The binder covers a largely helical, hydrophobic surface of a DUF2513 domain-containing protein, with polar and charged groups around it and the target's N-terminus at one side. The binder is a 65-residue miniprotein with two helices, of which helix 2 makes most of the starting contacts.

Target sequence: MKLNPDCMRDILLVMEDIPYDESLSFSKLSNELTSYNEDDLRYSCLKLYEAGFIEVLKRETNHGTLILKIRDITYTGHQSLADIRSDNVWSKTKGVLSKVGSNSVSTISQVASGILTLIIKSELGIT

Starting binder: MSERERIRRAIAFLEAQRAQLERLLEQARRGGGGSSVTAIYIWALVYVIDMIDSMLADLRRRQAQ

This is the structural model for those sequences.
């Protein structure tokens, strides 16, 4: 399944509008974000959880982890969202992801922190 | 070198790279919060780990044949 960064950001934006002591069920998330199919939404939720951006209610099934609800955005998730909510910053973020996707995994993985840092600095105009 | 051995070596390589990237992701989550550079770095790490997981899934299917 190909990761959809726009779907990931939109999930965070929807969750930010949820009242303090409420959770966001997957069915309600799907109703808010009708432009994404269910597979994109489920995969994006899983990857946001793995990234440490959201707290979830999950269930282990014969087919893997199923995200039932998003309970909250983590501190790291809030810090990230504060920056990427800007369409200008988000465009630069997607530029970095595009450059990462166009490089071989073996090149990036062998020197990941160094190459990723250079790509980010180049995209942001930092020397 | 046989195809089976090429697949085994590729899996071992990608597993090692994945483990390194996971350590970097954990470090970034704990210590580096609060800047757009750090946020973009975390997004990039998540993206590369996902690419590796897709490649591993394909190689493991071929290994089982």
């Amino acid at each position: 399944m190909k990761l959809n960064p726009d779907c990931m950001r939109d999930i965070l934006l929807v969750m930010e509008d949820i009242p303090y002591d409420e959770s966001l069920s997957f069915s309600k998330l799907s109703n808010e974000l009708t432009s994404y199919n269910e597979d994109d939404l489920r995969y994006s939720c899983l990857k946001l959880y793995e990234a440490g951006f959201i707290e979830v209610l999950k269930r282990e099934t014969n087919h893997g982890t199923l995200i039932l609800k998003i309970r909250d955005i983590t501190y790291t998730g809030h810090q990230s969202l504060a920056d990427i909510r800007s369409d200008n910053v988000w465009s630069k973020t997607k530029g970095v992801l595009s450059k990462v996707g166009s490089n071989s995994v073996s090149t990036i993985s062998q020197v990941a922190s160094g190459i990723l840092t250079l790509i980010i600095k180049s995209e942001l105009g930092i020397t | 070198m046989s195809e089976r051995e090429r697949i085994r070596r590729a899996i071992a390589f990608l597993e090692a790279q994945r483990a390194q990237l996971e350590r970097l992701l954990e470090q970034a989550r704990r210590g580096g919060g609060g800047s757009s550079v750090t946020a973009i770095y975390i997004w990039a790490l998540v993206y590369v780990i996902d690419m590796i997981d897709s490649m591993l899934a394909d190689l493991r299917r071929r290994q089982a044949q």

Every structure here, and every gain or loss in binding, is a computational estimate and not a measurement. Each variant is built on the reference, meaning the best design so far, and compared with it. Residues belong to the binder unless marked as the target's.

## Variant 1: Q17N/W43S

Q17N/W43S on the target: probable impairment. In the reference, W43 of helix 2 nestles among target M8, F53, I84, W90 and T93 and hydrogen-bonds to target S80. Q17, on helix 1, bonds to the backbone of target Q110. The variant cannot be placed reliably. Serine would leave the tryptophan pocket mostly empty, although shortening residue 17 may also contribute.

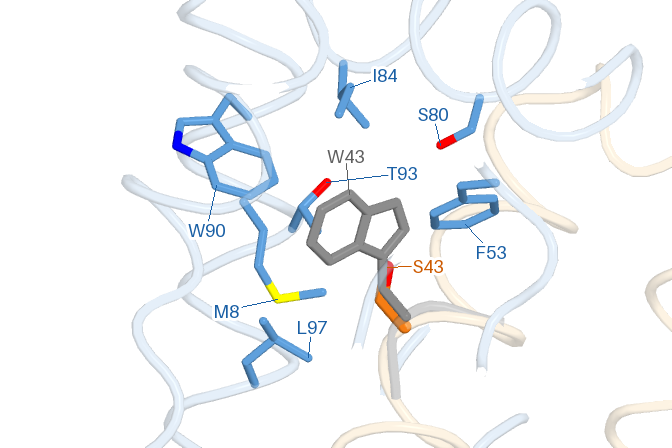
W43S overlaid on the reference pose near target M8, F53 and W90, with the old side chain gray, the new one orange and target residues blue. In every panel, a dashed line is a polar contact in that particular model; the description keeps to bonds found in a majority of the models.

## Variant 2: L24Q/S54E

With L24Q/S54E, the modelled association with the target improves greatly. L24 on helix 1 only grazes the target, and S54 on helix 2 has no lasting contact. Q24 now hydrogen-bonds to the backbone of target A112, while E54 bonds to target Y43 and the backbone of target M1. Helix 1 also gains packing against target V105, I108 and V111, while M55 leaves target V105.

Long polar side chains plausibly secure the edges of the interface, but neither substitution is tested alone. This variant becomes the reference.

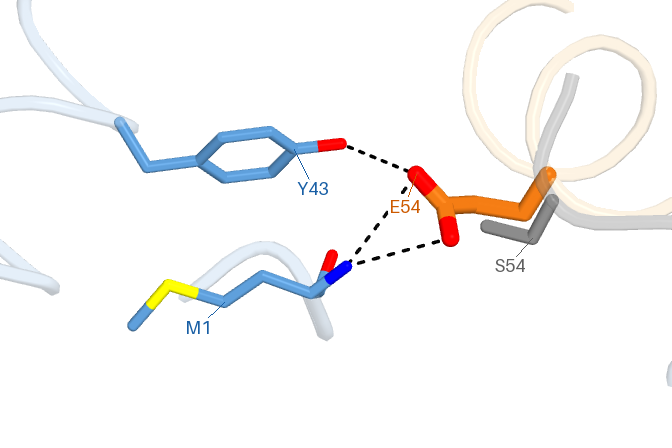
S54E beside target M1 and Y43.

## Variant 3: S35Y/L45E

Here's what S35Y/L45E does to this binder: it sharply lowers predicted affinity. Loop residue S35 hardly reaches target D83 in the reference, whereas L45 on helix 2 rests against target L116. No dependable binding mode emerges. Stripping water from a carboxylate beside a leucine is costly, which makes E45 the likelier cause.

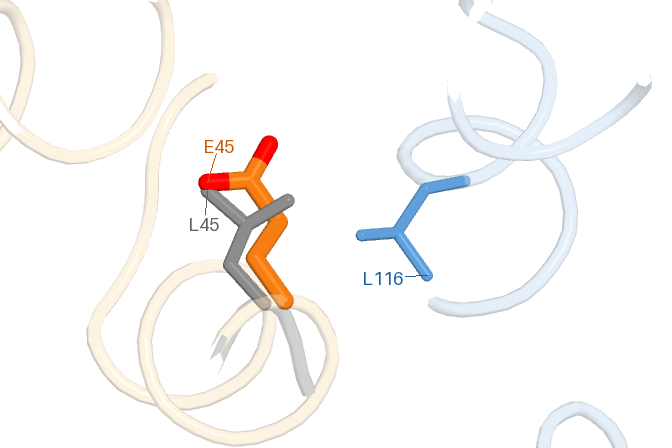
L45E superimposed on the reference pose, next to target L116.

## Variant 4: A12E/I40T/W43F

The A12E/I40T/W43F change seems to hurt predicted binding badly. A12 has no stable target partner, but I40 on helix 2 lies against target T93, V96, I120 and L124, close to the W43 pocket. The variant's placement is uncertain. Threonine offers less nonpolar surface, and phenylalanine lacks both tryptophan's size and its hydrogen-bond donor, so either could loosen this region.

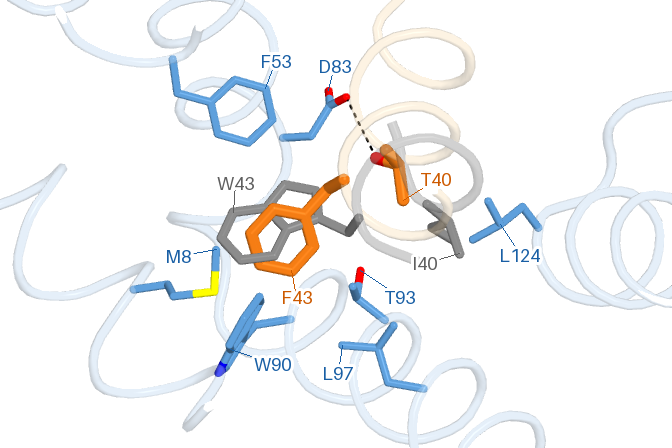
W43F and I40T among target M8, F53, W90, T93 and L124.

## Variant 5: A39Y/D50Y

Binding with A39Y/D50Y is predicted to worsen greatly. On helix 2, residue 39 moves its contact from target D83 to target Q79 and S80. Y50 gives up the aspartate's salt bridge to target K47 and hydrogen bond to target Y43, bonding instead to the backbone of target L3.

Helix 1 loses its packing on target V105, I108 and V111, and R18 approaches the like-charged target K47. Accommodating the large rings may shift the whole binder.

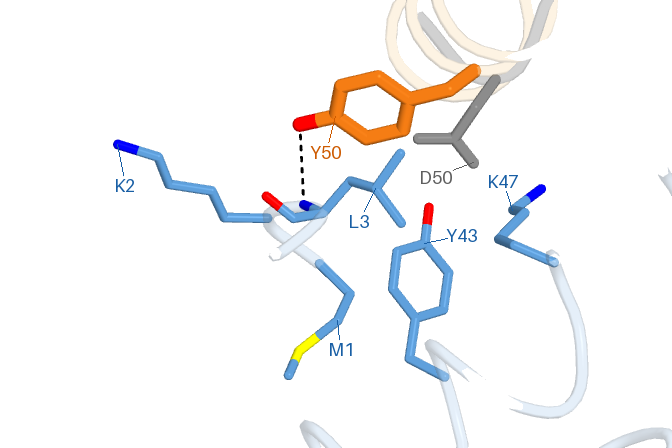
D50Y with target K2, L3, Y43 and K47.

## Variant 6: Q17F/Y47N/E54V

Q17F/Y47N/E54V on the target: probable severe impairment. In the reference, Y47 of helix 2 spans target L3, P5, L97 and G101, and Q17 touches target I108. The variant yields no trustworthy complex. Asparagine cannot cover as much surface as a ring, and valine cannot make the side-chain hydrogen bonds of E54, so several losses may add up.

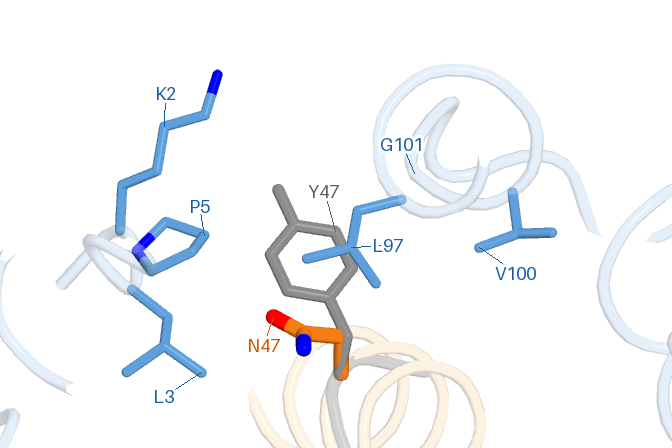
Y47N laid over the reference pose, near target L3, P5, L97 and G101.

## Variant 7: A44L/L45Q

With A44L/L45Q, the computed association deteriorates steeply. A44 and L45 both sit against target L116 in the reference, and the variant's contacts are unresolved. Leucine may be too large for the space at 44, while glutamine brings an amide to a nonpolar patch.

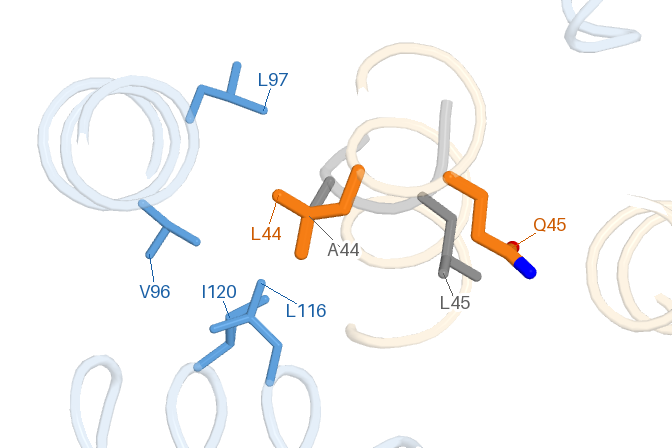
A44L and L45Q near target V96, L97, L116 and I120.

## Variant 8: V48L/I52D

Here's what V48L/I52D does: it greatly lowers expected affinity. Further along helix 2, V48 normally meets target V100 and I52 meets target I108. The variant has no well-defined position on the target. Aspartate would put a charge against hydrocarbon, and the larger leucine may crowd its neighbours.

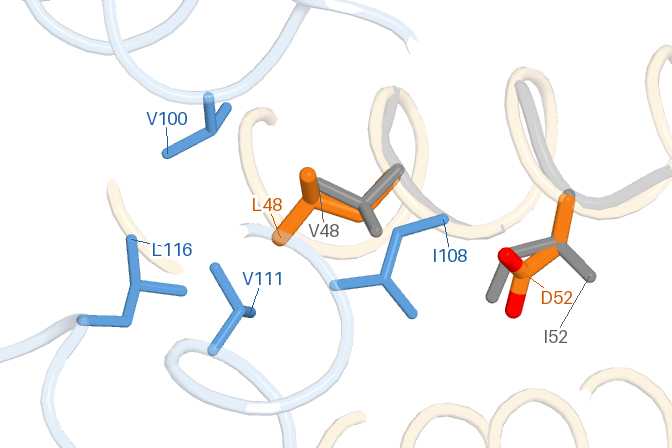
V48L and I52D mapped onto the reference pose, with target V100, I108, V111 and L116.

## Variant 9: W43Q/D50L

The W43Q/D50L change seems to do heavy damage to modelled binding. It removes the indole from the pocket around target F53 and W90, and the carboxylate from beside target K47. No reliable geometry remains to inspect. As in variant 1, a smaller polar residue at 43 probably fills the pocket poorly, though the effect of L50 cannot be separated.

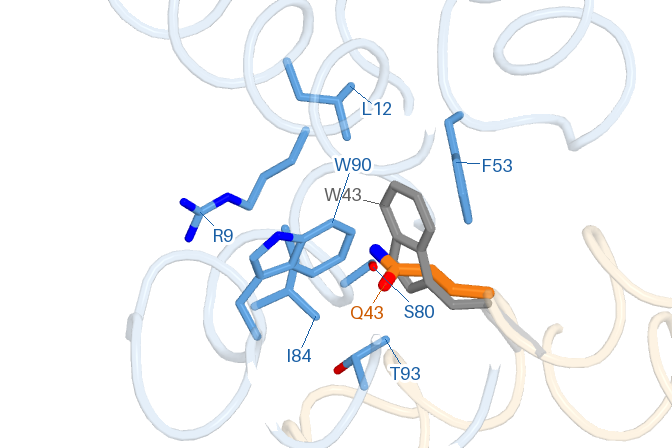
W43Q overlaid on the reference pose among target L12, F53, S80, I84 and W90.

## Variant 10: A44K/D50N

Binding with A44K/D50N is computed to be far weaker. The methyl group facing target L116 becomes a long, charged side chain, and the partner of target K47 becomes neutral. The variant does not settle convincingly on the target. Asparagine preserves aspartate's shape, so lysine in a hydrophobic site is the stronger suspect.

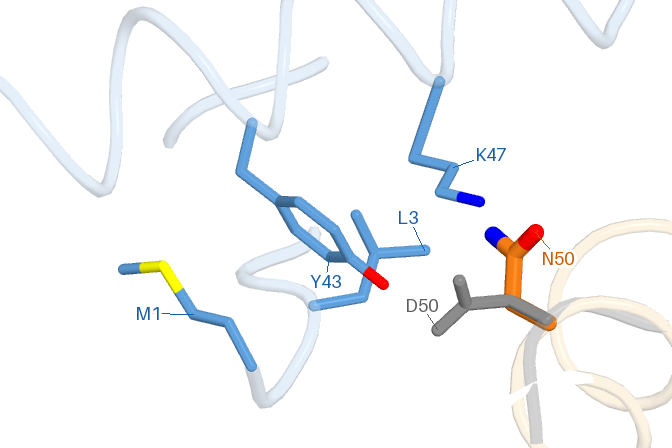
D50N superimposed on the reference pose beside target M1, L3, Y43 and K47.

## Variant 11: S35H/M55L

S35H/M55L on the target: probable major impairment. In the reference, S35 only brushes target D83, and M55, late in helix 2, contacts target N103 and I108. The variant's binding mode is unclear. Branched leucine might fit less easily than flexible methionine, but these contacts do not explain so large a drop.

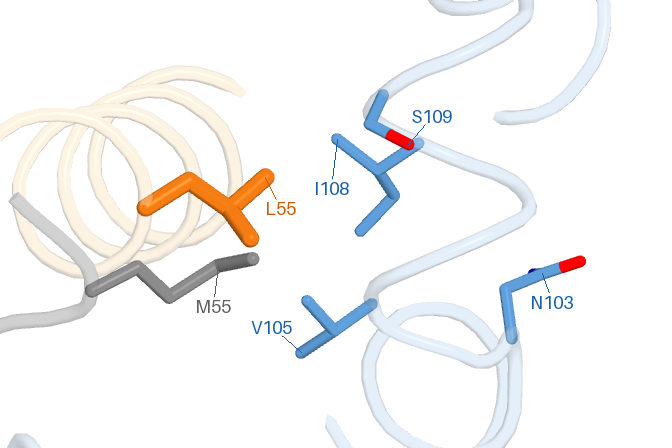
M55L near target N103, V105, I108 and S109.

## Variant 12: F13V/V48M

With F13V/V48M, the predicted association deteriorates badly. F13 on helix 1 leans on target V105 in the reference, as V48 does on target V100. The new contacts cannot be assigned. Both replacements are hydrophobic, which suggests a problem of shape: too little reach at 13, too much length at 48, or both.

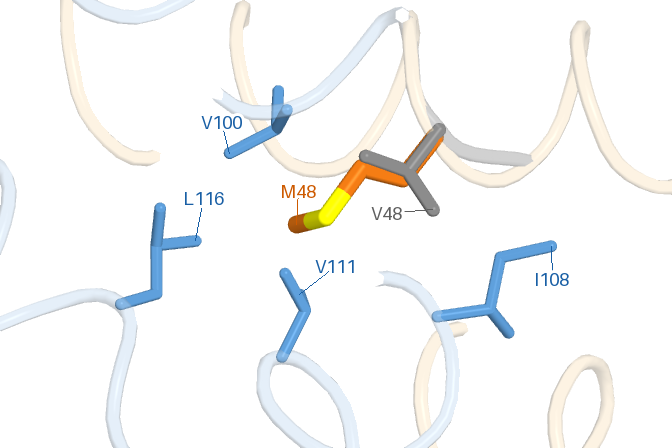
V48M laid over the reference pose, with target V100, I108, V111 and L116.

## Variant 13: Q24L/W43A/A44V

Here's what Q24L/W43A/A44V does: it cuts computed affinity drastically. The substitutions remove the amide that bonds to target A112, reduce the pocket-filling tryptophan to a methyl group and add bulk against target L116. No credible docked arrangement results. Each could contribute, and an emptied pocket would fit the earlier losses involving position 43.

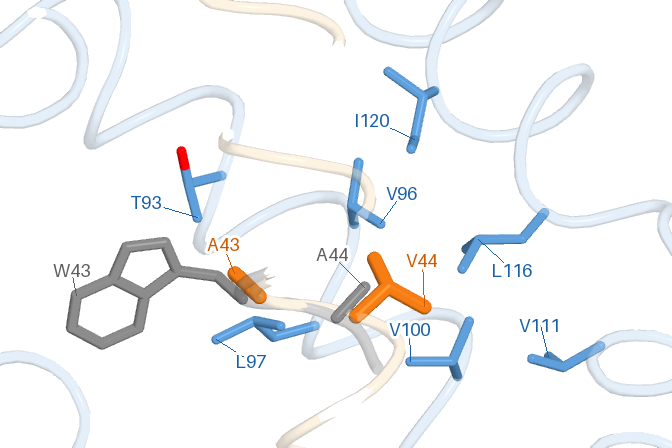
W43A and A44V mapped onto the reference pose near target T93, V96, L97 and L116.

## Variant 14: V37I/M51Q

The V37I/M51Q change seems to help predicted binding. Near the start of helix 2, I37 keeps valine's contact with target I120. Q51 stays against target G101 but drops methionine's contacts with target N103 and I108. Isoleucine may pack more fully, and an amide may suit the accessible backbone at a glycine, but the contacts offer no clear explanation. Both substitutions enter the reference.

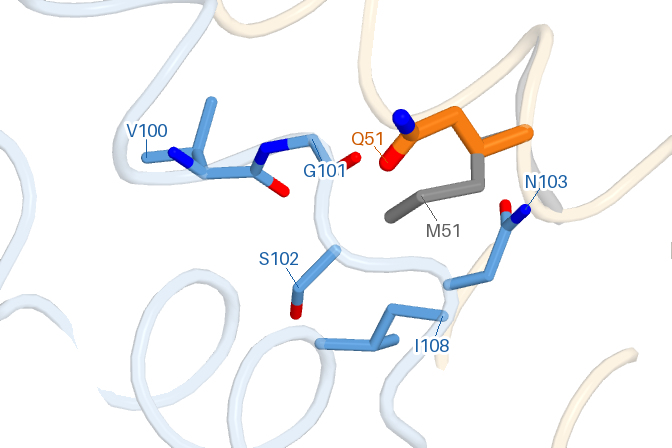
M51Q beside target G101, N103 and I108.

## Variant 15: A39L/Y41A/D50S

Binding with A39L/Y41A/D50S is predicted to improve. L39 lies against target Q79 and S80 instead of target D83, and A41 retains little of tyrosine's contact with target L116 and I120. S50 still touches target L3 and Y43, without the former hydrogen bond or the salt bridge to target K47. Elsewhere, R29 and I42 gain packing on target A51, I40 leaves target T93, and R18 again nears target K47.

The salt bridge and the Y41 ring therefore appear dispensable in this combination. Leucine packing or reduced crowding may supply the gain, but no substitution is isolated. All three carry forward.

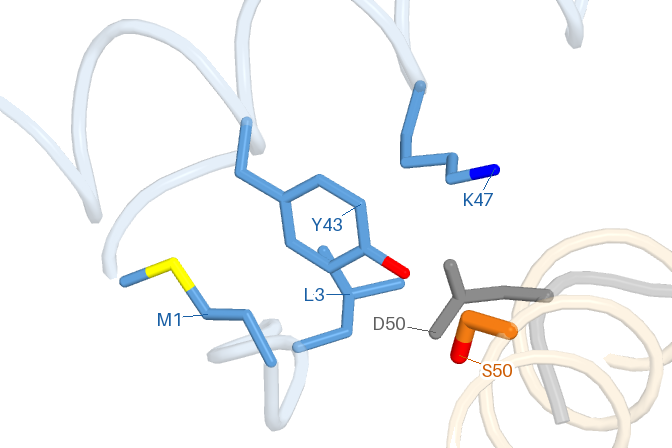
D50S with target M1, L3, Y43 and K47.

## Variant 16: L25H/I40E

L25H/I40E on the target: probable steep loss. L25 on helix 1 makes only glancing contact with target E50 in the reference, while I40 sits among target V96, I120 and L124. The variant cannot be positioned with confidence. A charge in that hydrophobic cluster is the likelier problem, consistent with the loss that accompanies I40T.

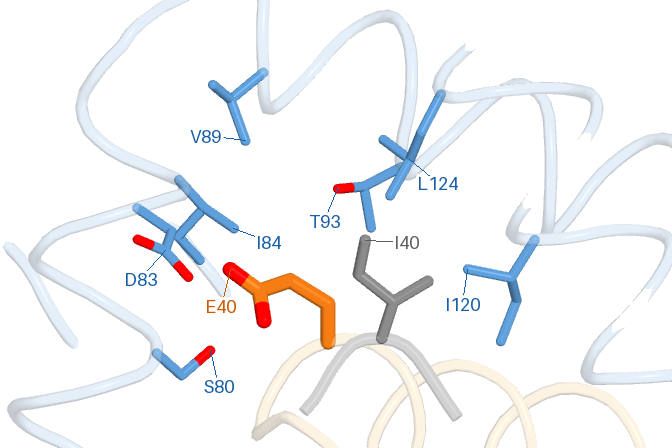
I40E overlaid on the reference pose near target T93, I120 and L124.

## The resulting design

The best design overall is variant 15, which carries L24Q/V37I/A39L/Y41A/D50S/M51Q/S54E. It is predicted to bind far better than the starting binder, and its interface is modelled with confidence.

Final binder: MSERERIRRAIAFLEAQRAQLERQLEQARRGGGGSSITLIAIWALVYVISQIDEMLADLRRRQAQ

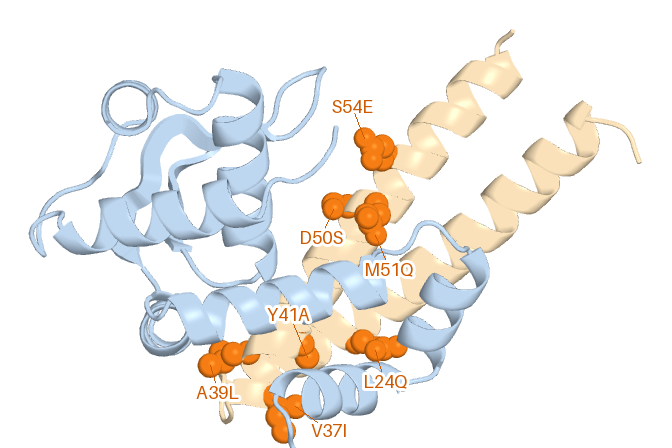
The whole final complex, with the target pale blue, the binder pale orange and side chains that differ from the start shown as orange spheres.

## What this target wants

The predictions favor a closely fitted hydrophobic face on helix 2. W43 fills the pocket lined by target M8, F53, I84 and W90 and bonds to target S80, while aromatic Y47 covers target P5, L97 and G101. Around them belong aliphatic I40, L45, V48 and I52, with a small alanine at 44 against target L116. F13 and M55 extend the packing to target V105 and I108, respectively.

At the edges, the predictions favor polar side chains long enough to reach the target's backbone. In the final model, Q24 bonds to target A112, Q51 to target G101 and E54 to target K2. Isoleucine at 37, leucine at 39 and small residues at 41 and 50 also suit this interface.

Because substitutions always come in groups, these preferences are inferences. They argue against replacing W43 or Y47, enlarging residues 44 or 48, placing tyrosines at both 39 and 50, and putting polar or charged groups at 40, 44, 45 or 52.